# How an antibody reads a helical face: a hemerythrin-like domain from Bdellovibrionales

## The surface under the antibody

The antibody covers a face built from helices, where greasy patches lie between acidic and basic side chains. The target is a hemerythrin-like domain-containing protein from Bdellovibrionales; such domains are typically helical bundles that bind iron. The binder is an antibody Fv, one heavy-chain and one light-chain variable domain.

Target sequence: MAENFLKWDPNLYGVNIATMDAEHKQLVEYMNQLHTNVENKASKAILQKSLTDLFNYTLKHFKDEEELFKKIPNYSFKNAHVKIHEDLIAKLKTYAATFEKTGTFPPDFFVFLKVWLTAHIAGIDMKYSNALYNKAA

Starting antibody: VH: QVQLQQSGPELVRPGASVKMSCKASGYTFTNSFMHWVKQRPGQALEWIGMILLGNGISTLNQKFRGKATLNVDKSSNTAYMQLSSLTSEDSAVYYCARWGRFIFYWGQGTTLTVSS VL: DIQMTQSPASLSASVGETVTITCRASENINIGLTWYQQKQGKSPQLLVYNADSLAEGVPSRFSGSGSGTQFSLKINSLQPEDFGGYFCQHYGLLPDTFGGGTKLEVK

This is the structural model for those sequences.
């Protein structure tokens, strides 16, 4: 009945690393669950739980990626990539603080999640895949 | 390097209010939360709340609603906490802190003594 | 709210011994667990983040482990400078909560 907010497509968003592709898909599923709960006008407690689940999985996923960076000794974007992860976490906390105060998500929150998929996962995360598999390009 | 410099110790009477400060140096505070923490002697740390330095969005622990008020002055990179209706239970060291997954900065603490 | 239960509250040990401190979360917090050392009268100092990641400059005799609800800090071959306070913190979305602390004293 409800349309998927985000559609996982491995041809568009895959990074050719099976464990990371599985984690990216799982992250998208948490994003979709949160969006569905907002569309269904779920209680504040349910929305808070959905947001917390997304946050906790984000921590795990970013740790798993950053451990992978250690296995790619010539990944020159490593430090910048970790900084981008910190910025995403900070933005998510900012949206969470706004939600706690108002009981609603601002209009740009779901734009932010879509940009996370289309720019960070599809674009930035591909950099570590390129470094791992094709050091010459 | 980020440094957090807190205001000096305060000795106040019951029923008064106090305002303490936490000045941040070492750049780029607009995307960071400043946290406030209470520690009574021999007791565990208690999270008071946090405030986003860039726009002043804040969240308080429910236990501190009506007790604590958080503010920020972006032009001076300074966060403030006001405590009101002071009692002896408010006597503690108060820390400001900035933390994330792997970068942690704590101020030196501000000692508040509430004495009649 | 997530409650952090830390044990033991106090611990006596000798230089050279190995000790373990534990924290239990009331709900699944995945890897969102940080360990600090706090000397009396001083600000907390980071030891471990993301449950098991050792902070820069922290000696390798410190290690963290766990995920979900059960977490441990282990200190191998205690040194004189290791005596003091230790506590865990839930690092999460909101609110951030602390364990009750452990005082590690020389025997």
């Amino acid at each position: 009945m409800a349309e998927n907010f985000l559609k996982w497509d491995p041809n568009l968003y895959g990074v050719n690393i099976a464990t990371m592709d599985a984690e990216h898909k799982q992250l998208v599923e948490y994003m979709n669950q949160l969006h569905t709960n907002v569309e269904n006008k779920a209680s504040k407690a349910i929305l808070q739980k959905s947001l917390t689940d997304l946050f906790n999985y984000t921590l795990k996923h970013f740790k798993d990626e950053e451990e992978l960076f250690k296995k790619i000794p010539n990944y020159s974007f490593k430090n910048a990539h970790v900084k981008i992860h910190e910025d995403l976490i900070a933005k998510l906390k900012t949206y969470a603080a706004t939600f706690e105060k108002t009981g609603t998500f601002p209009p740009d929150f779901f734009v932010f999640l879509k940009v996370w998929l289309t720019a960070h996962i599809a674009g930035i995360d591909m950099k570590y895949s390129n470094a791992l598999y094709n050091k010459a390009a | 390097q980020v440094q957090l410099q807190q205001s000096g110790p305060e000795l106040v009477r019951p029923g008064a209010s106090v305002k303490m400060s936490c000045k941040a140096s070492g750049y780029t505070f607009t995307n960071s939360f400043m946290h406030w923490v209470k520690q009574r002697p021999g007791q565990a740390l208690e999270w008071i709340g946090m405030i986003l330095l860039g726009n002043g969005i804040s969240t308080l622990n429910q236990k501190f609603r009506g007790k604590a008020t958080l503010n920020v002055d972006k032009s001076s990179n300074t966060a403030y906490m006001q405590l009101s209706s002071l009692t002896s239970e408010d006597s503690a060291v108060y820390y400001c802190a900035r933390w994330g997954r792997f970068i942690f900065y704590w101020g030196q603490g501000t000692t508040l003594t509430v004495s009649s | 709210d997530i409650q952090m239960t830390q044990s033991p509250a106090s611990l006596s040990a000798s230089v050279g011994e190995t000790v373990t401190i534990t924290c239990r979360a009331s709900e699944n917090i995945n890897i969102g667990l940080t360990w600090y050392q706090q000397k009396q009268g001083k600000s907390p100092q980071l030891l471990v983040y993301n449950a098991d990641s050792l902070a820069e400059g922290v000696p390798s005799r410190f290690s963290g482990s766990g995920s979900g609800t059960q977490f441990s800090l282990k200190i191998n071959s205690l040194q004189p400078e290791d005596f003091g306070g230790y506590f865990c913190q839930h690092y999460g979305l909101l609110p951030d909560t602390f364990g009750g602390g452990t005082k590690l004293e020389v025997k």

Residues are numbered sequentially along each chain as shown, not by an antibody scheme. Structures and outcomes alike are computed, not measured: every effect reported here rests on how a structure prediction model scored the interface. Each step altered the best design so far, and replaced it only if predicted to be better.

In the starting model, the light chain sat over target L51, F55, L59 and K63, and the heavy chain over K93, T94 and A97. Heavy-chain R101 formed salt bridges with target E66 and E86, and light-chain D52 formed one with target K63.

## The greasy patch and the K93 to A97 stretch

The first step joined heavy-chain I57->M + light-chain I29->T + light-chain L93->M. I57 packed on target A97, I29 only grazed target N56, and L93 filled a patch formed by target L51, F55, K93 and A96. The combination was predicted to be a large loss for binding. The model no longer placed the antibody with confidence, so no new contacts can be read, and the loss cannot be assigned to any one mutation.

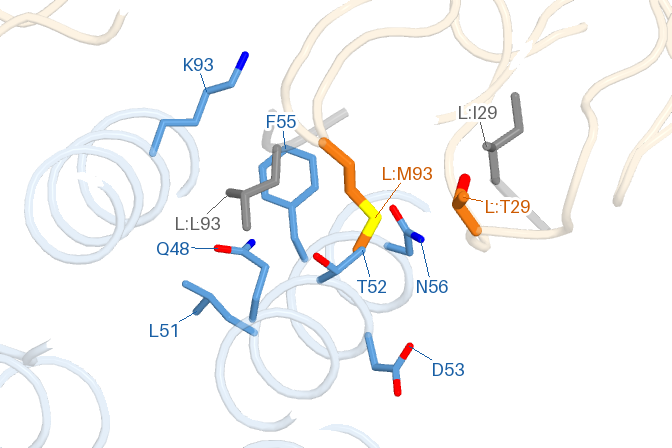
Light-chain L93->M and I29->T laid onto the earlier design's pose, with the old side chains gray, the new ones orange and the target's residues, including L51, F55, N56 and K93, blue. In every panel, a dashed line is a polar contact in that particular model; the text counts only contacts that most of the models share.

The second step was heavy-chain F33->S. F33 lay against target K93, T94 and A97. It seems from the prediction that the F33->S variant binds the target much less strongly than the best design so far. Its placement was again uncertain. Serine is small and polar, so it probably could not replace the broad greasy cover of the phenyl ring.

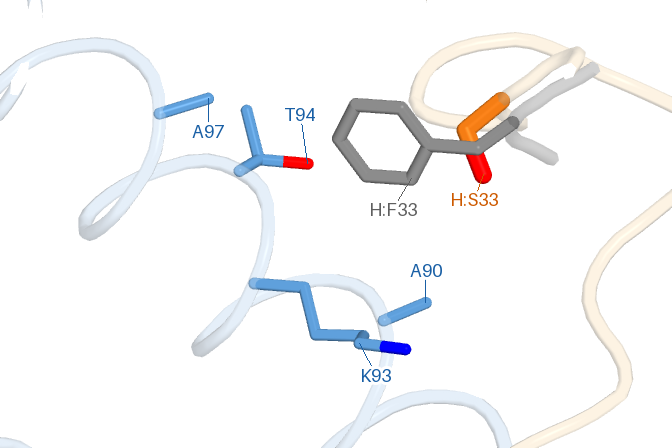
Heavy-chain F33->S laid onto the earlier design's pose, near target A90, K93, T94 and A97.

Next came light-chain L93->P, at the residue packed on target L51, F55, K93 and A96. The mutation seems, by prediction, to hurt binding badly. No trustworthy set of contacts remained. Proline is greasy too, but shorter and rigid, and it probably fills this patch less well than leucine.

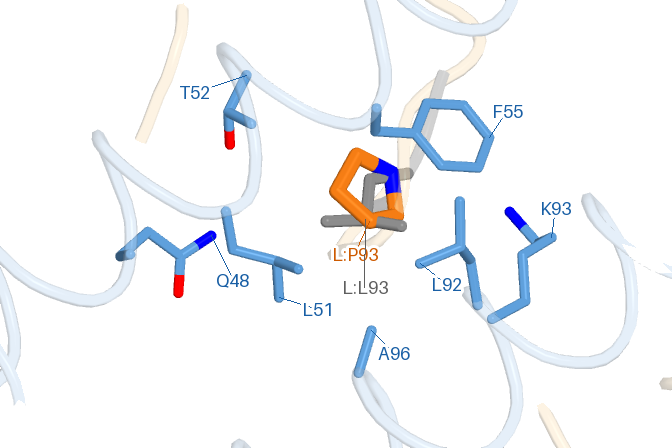
Light-chain L93->P beside target L51, T52, F55, L92, K93 and A96.

## The L59 side and its neighbors

The fourth step combined heavy-chain F102->A + light-chain N30->D + light-chain Y91->V. F102 packed on target V82 and E86, N30 on target N56 and K60, and Y91 on target L59. Together they were predicted to be a large loss for binding, with no reliable placement. Two aromatic rings were lost at once, which may have contributed, but the step does not separate the three mutations.

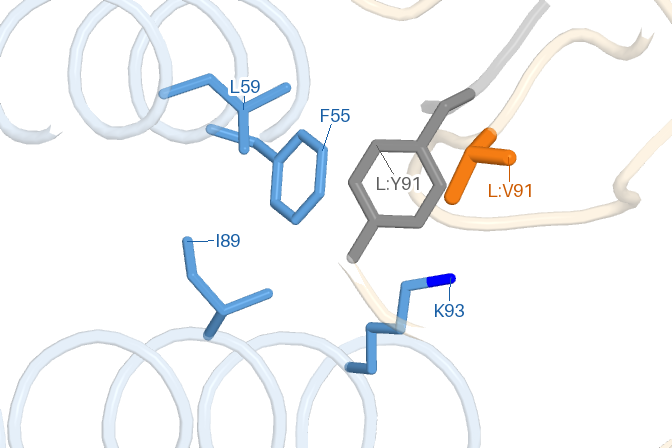
Light-chain Y91->V near target F55, L59, I89 and K93.

Light-chain I29->D followed alone, at the residue that just reached target N56. It seems that this variant is predicted to bind the target far less strongly than the best design so far. The binding pose became unreliable. So slight a contact does not explain so large a loss; a charge in place of a greasy side chain may have disturbed the antibody loop itself.

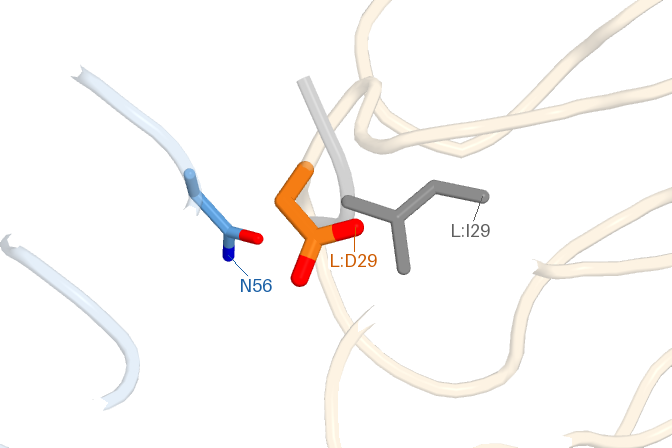
Light-chain I29->D laid onto the earlier design's pose, near target N56.

In the sixth step, light-chain Y91->S changed the tyrosine that packed on target L59. The mutation seems, by prediction, to hurt binding, though this was a plain loss rather than a large one. Serine kept only a faint touch on L59, probably because it has no ring to cover that greasy residue.

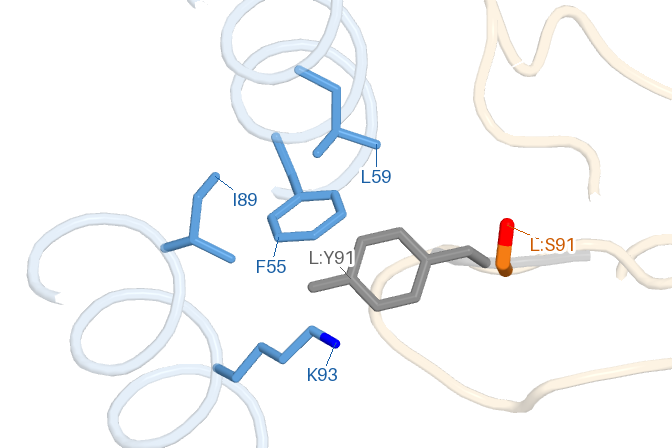
Light-chain Y91->S near target F55, L59, I89 and K93.

## From the heavy-chain ring to the charged edge

Heavy-chain F33->W enlarged the ring that lay on target K93, T94 and A97. It was predicted to be a loss for binding, plain in size. W33 packed on target A90, K93 and T94, and its side chain hydrogen-bonded to the backbone of A90. Elsewhere, however, heavy-chain R101 lost its packing on target L59 and I89 and its salt bridge with E66. The larger ring may have shifted the antibody, at a cost its own new contacts did not repay.

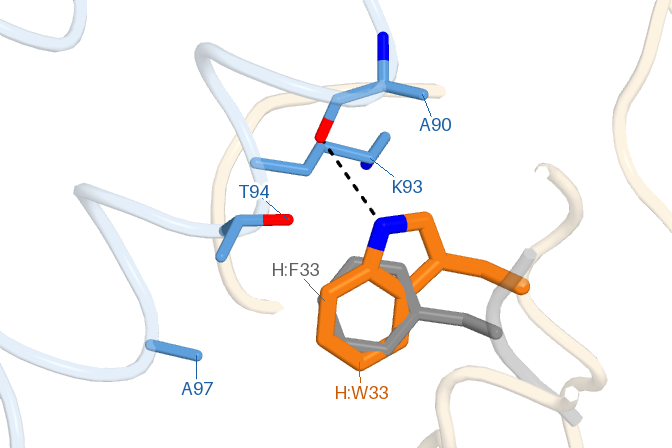
Heavy-chain F33->W near target A90, K93, T94 and A97.

The next step joined light-chain I29->F + D52->E + Y91->S. I29 grazed target N56, D52 held its salt bridge with target K63, and Y91 packed on target L59. It seems that the combined variant is predicted to bind much less strongly than the best design so far, and its pose was not credible. Y91->S alone had cost less against the same design, so the other two probably added to the loss, though their shares are unknown.

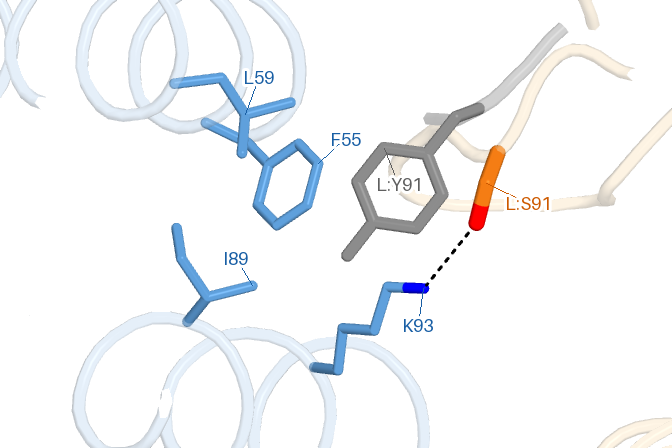
Light-chain Y91->S, from the combined variant, near target F55, L59, I89 and K93.

Heavy-chain R101->H replaced the arginine that packed on target L59 and I89 and bridged target E66 and E86. The mutation seems, by prediction, to hurt binding badly. H101 packed only on target V82, while light-chain Y91 gained packing on target K93. Histidine is shorter and often uncharged, so it probably serves this acidic pair poorly.

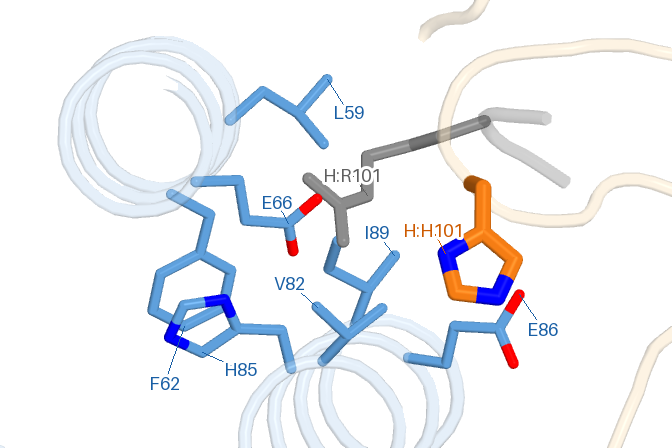
Heavy-chain R101->H near target L59, E66, V82, E86 and I89.

Light-chain Y91->A returned to the tyrosine over target L59. It was predicted to be a large loss for binding, and the model was unsure where the antibody sat. Losing the ring is again the likely reason, although the contacts do not show why alanine fared worse than serine.

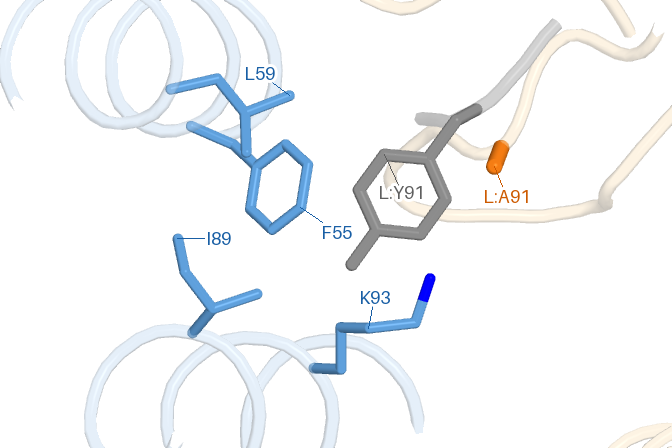
Light-chain Y91->A near target F55, L59, I89 and K93.

## The rim and the light-chain acid

Heavy-chain S58->T concerned a residue with no steady contact to the target. It seems that the S58->T variant is predicted to bind the target more strongly than the best design so far, and it was carried forward. T58 made no steady contact either, so the contacts do not explain the gain.

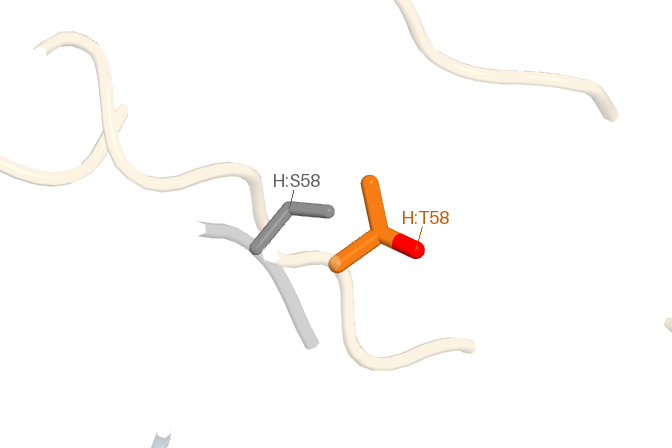
Heavy-chain S58->T, with no target residue close enough to be drawn.

Light-chain D52->R reversed the charge of the residue bridging target K63. The mutation seems, by prediction, to hurt binding badly, and no dependable pose was left. Arginine and lysine are both positive, so repulsion probably replaced attraction.

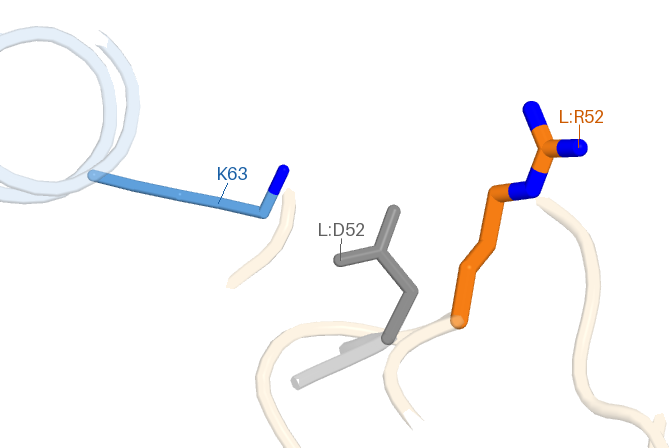
Light-chain D52->R near target K63.

Light-chain P95->R began from a proline without a steady target contact. It was predicted to be a gain for binding and became the best design so far. R95 formed a salt bridge with target E100, a natural match of opposite charges and the likely reason. The surroundings shifted too: heavy-chain M50, W99 and R101 gained packing on target K93, I89 and V82 respectively, while F33 lost T94 and A97, and R101 lost L59.

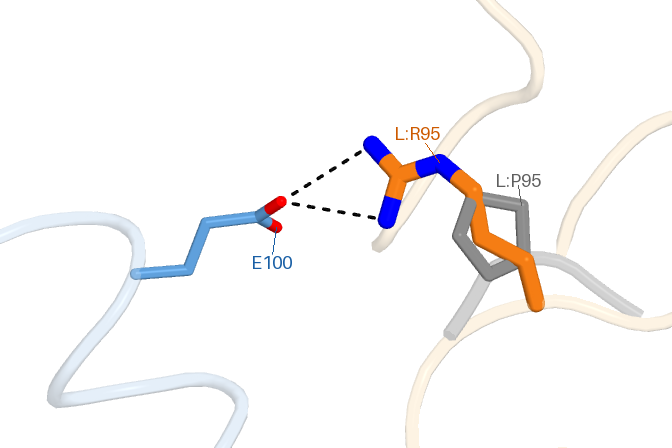
Light-chain P95->R near target E100.

## The light-chain loop over K93

Light-chain G92->I changed a glycine whose backbone hydrogen-bonded to target K93. It seems that this variant is predicted to bind much less strongly than the best design so far, with no firm pose. Isoleucine adds a bulky side chain where glycine has none, and that probably crowded the loop.

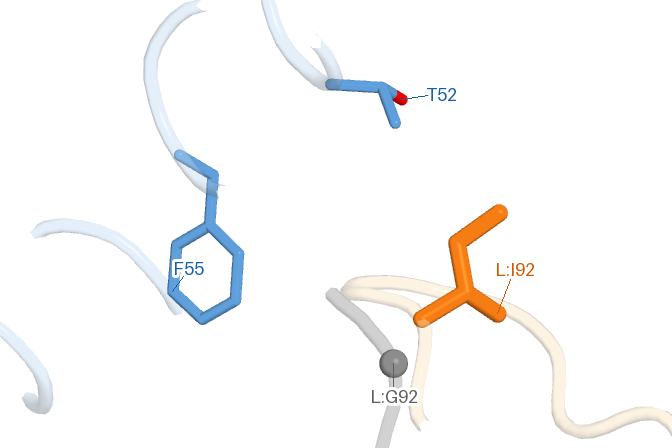
Light-chain G92->I near target T52 and F55.

Light-chain L93->Y altered the leucine packed on target L51, F55, K93 and A96, whose backbone now also hydrogen-bonded to K93. The mutation seems, by prediction, to hurt binding badly. Y93 kept the backbone bond and most of the packing, and added target T52 and a hydrogen bond to E100. Yet heavy-chain R101 lost a backbone hydrogen bond to target E86, and light-chain N30 and I31 lost packing on N56 and K63. The larger, more polar side chain probably fits this patch less well than leucine.

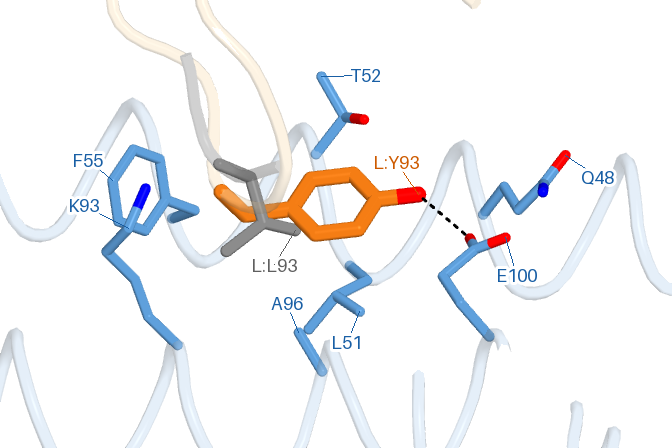
Light-chain L93->Y near target L51, T52, F55, K93, A96 and E100.

## Both chains together

The following step joined heavy-chain L52->Y + heavy-chain G100->T + light-chain I31->V. L52 packed on target T94, G100 came just within reach of target E86, and I31 packed on target K60 and K63. The combination was predicted to be a gain for binding and was carried forward. Y52 stayed on T94, T100 packed on and hydrogen-bonded to E86, and V31 packed on L59 and K63. Heavy-chain R101 gained a salt bridge with target E66, while F33 and I57 gained packing on T94 and A97. The packing gained with P95->R by M50, W99 and R101 was lost. T100's polar contact with acidic E86 may have helped, but no single mutation can be credited.

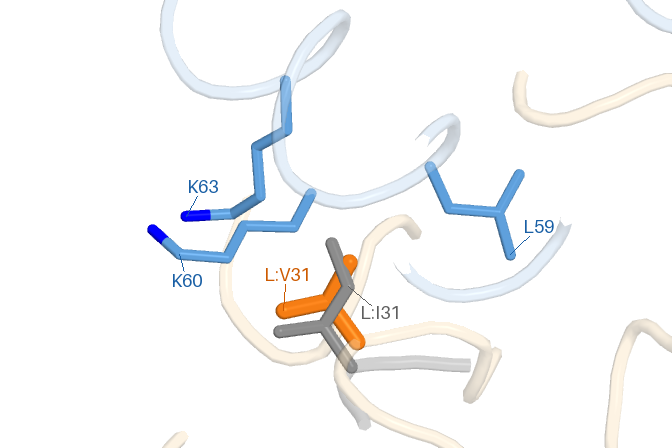
Light-chain I31->V near target L59, K60 and K63.

This last variant was the best of all, predicted to bind far more strongly than the starting antibody. It carries heavy-chain S58->T, L52->Y and G100->T, and light-chain P95->R and I31->V.

Final antibody: VH: QVQLQQSGPELVRPGASVKMSCKASGYTFTNSFMHWVKQRPGQALEWIGMIYLGNGITTLNQKFRGKATLNVDKSSNTAYMQLSSLTSEDSAVYYCARWTRFIFYWGQGTTLTVSS VL: DIQMTQSPASLSASVGETVTITCRASENINVGLTWYQQKQGKSPQLLVYNADSLAEGVPSRFSGSGSGTQFSLKINSLQPEDFGGYFCQHYGLLRDTFGGGTKLEVK

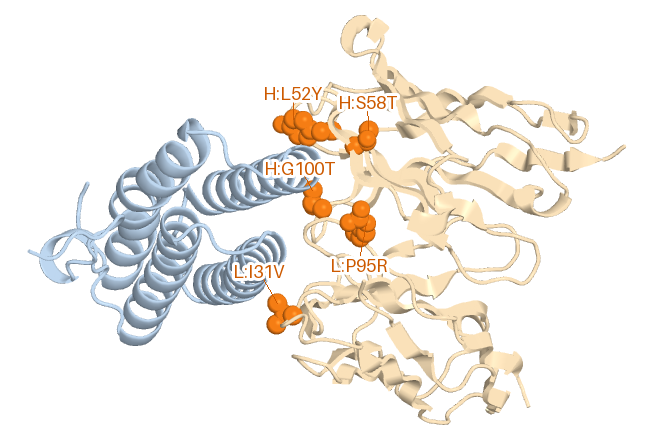
The whole final complex, with the target pale blue, the antibody pale orange and the side chains that differ from the start shown as orange spheres.

## What this target wants from a binder

The predictions favor a greasy center held between matched charges. Over target L51, F55 and A96, they favor leucine at light-chain 93: proline and tyrosine each cost much on their own. Over target L59, they favor the tyrosine ring at light-chain 91, since serine and alanine both lost ground. Over target K93 and T94, phenylalanine at heavy-chain 33 fared better than small serine or larger tryptophan.

Charge should answer charge. The predictions favor arginine at heavy-chain 101 facing target E66 and E86, arginine at light-chain 95 facing E100, and an acid at light-chain 52 facing K63. A positive charge at that last position is one to avoid, although D52 also lies close to target E67, an unfavorable pairing that remains in the final model.

Light-chain 92 is best left as glycine, and a charge at light-chain 29 is best avoided. Some lessons stay open: threonine at heavy-chain 58 was favored without a visible reason, and the gains from Y52, T100 and V31 came as a group. Whether any of these antibodies really binds is unknown.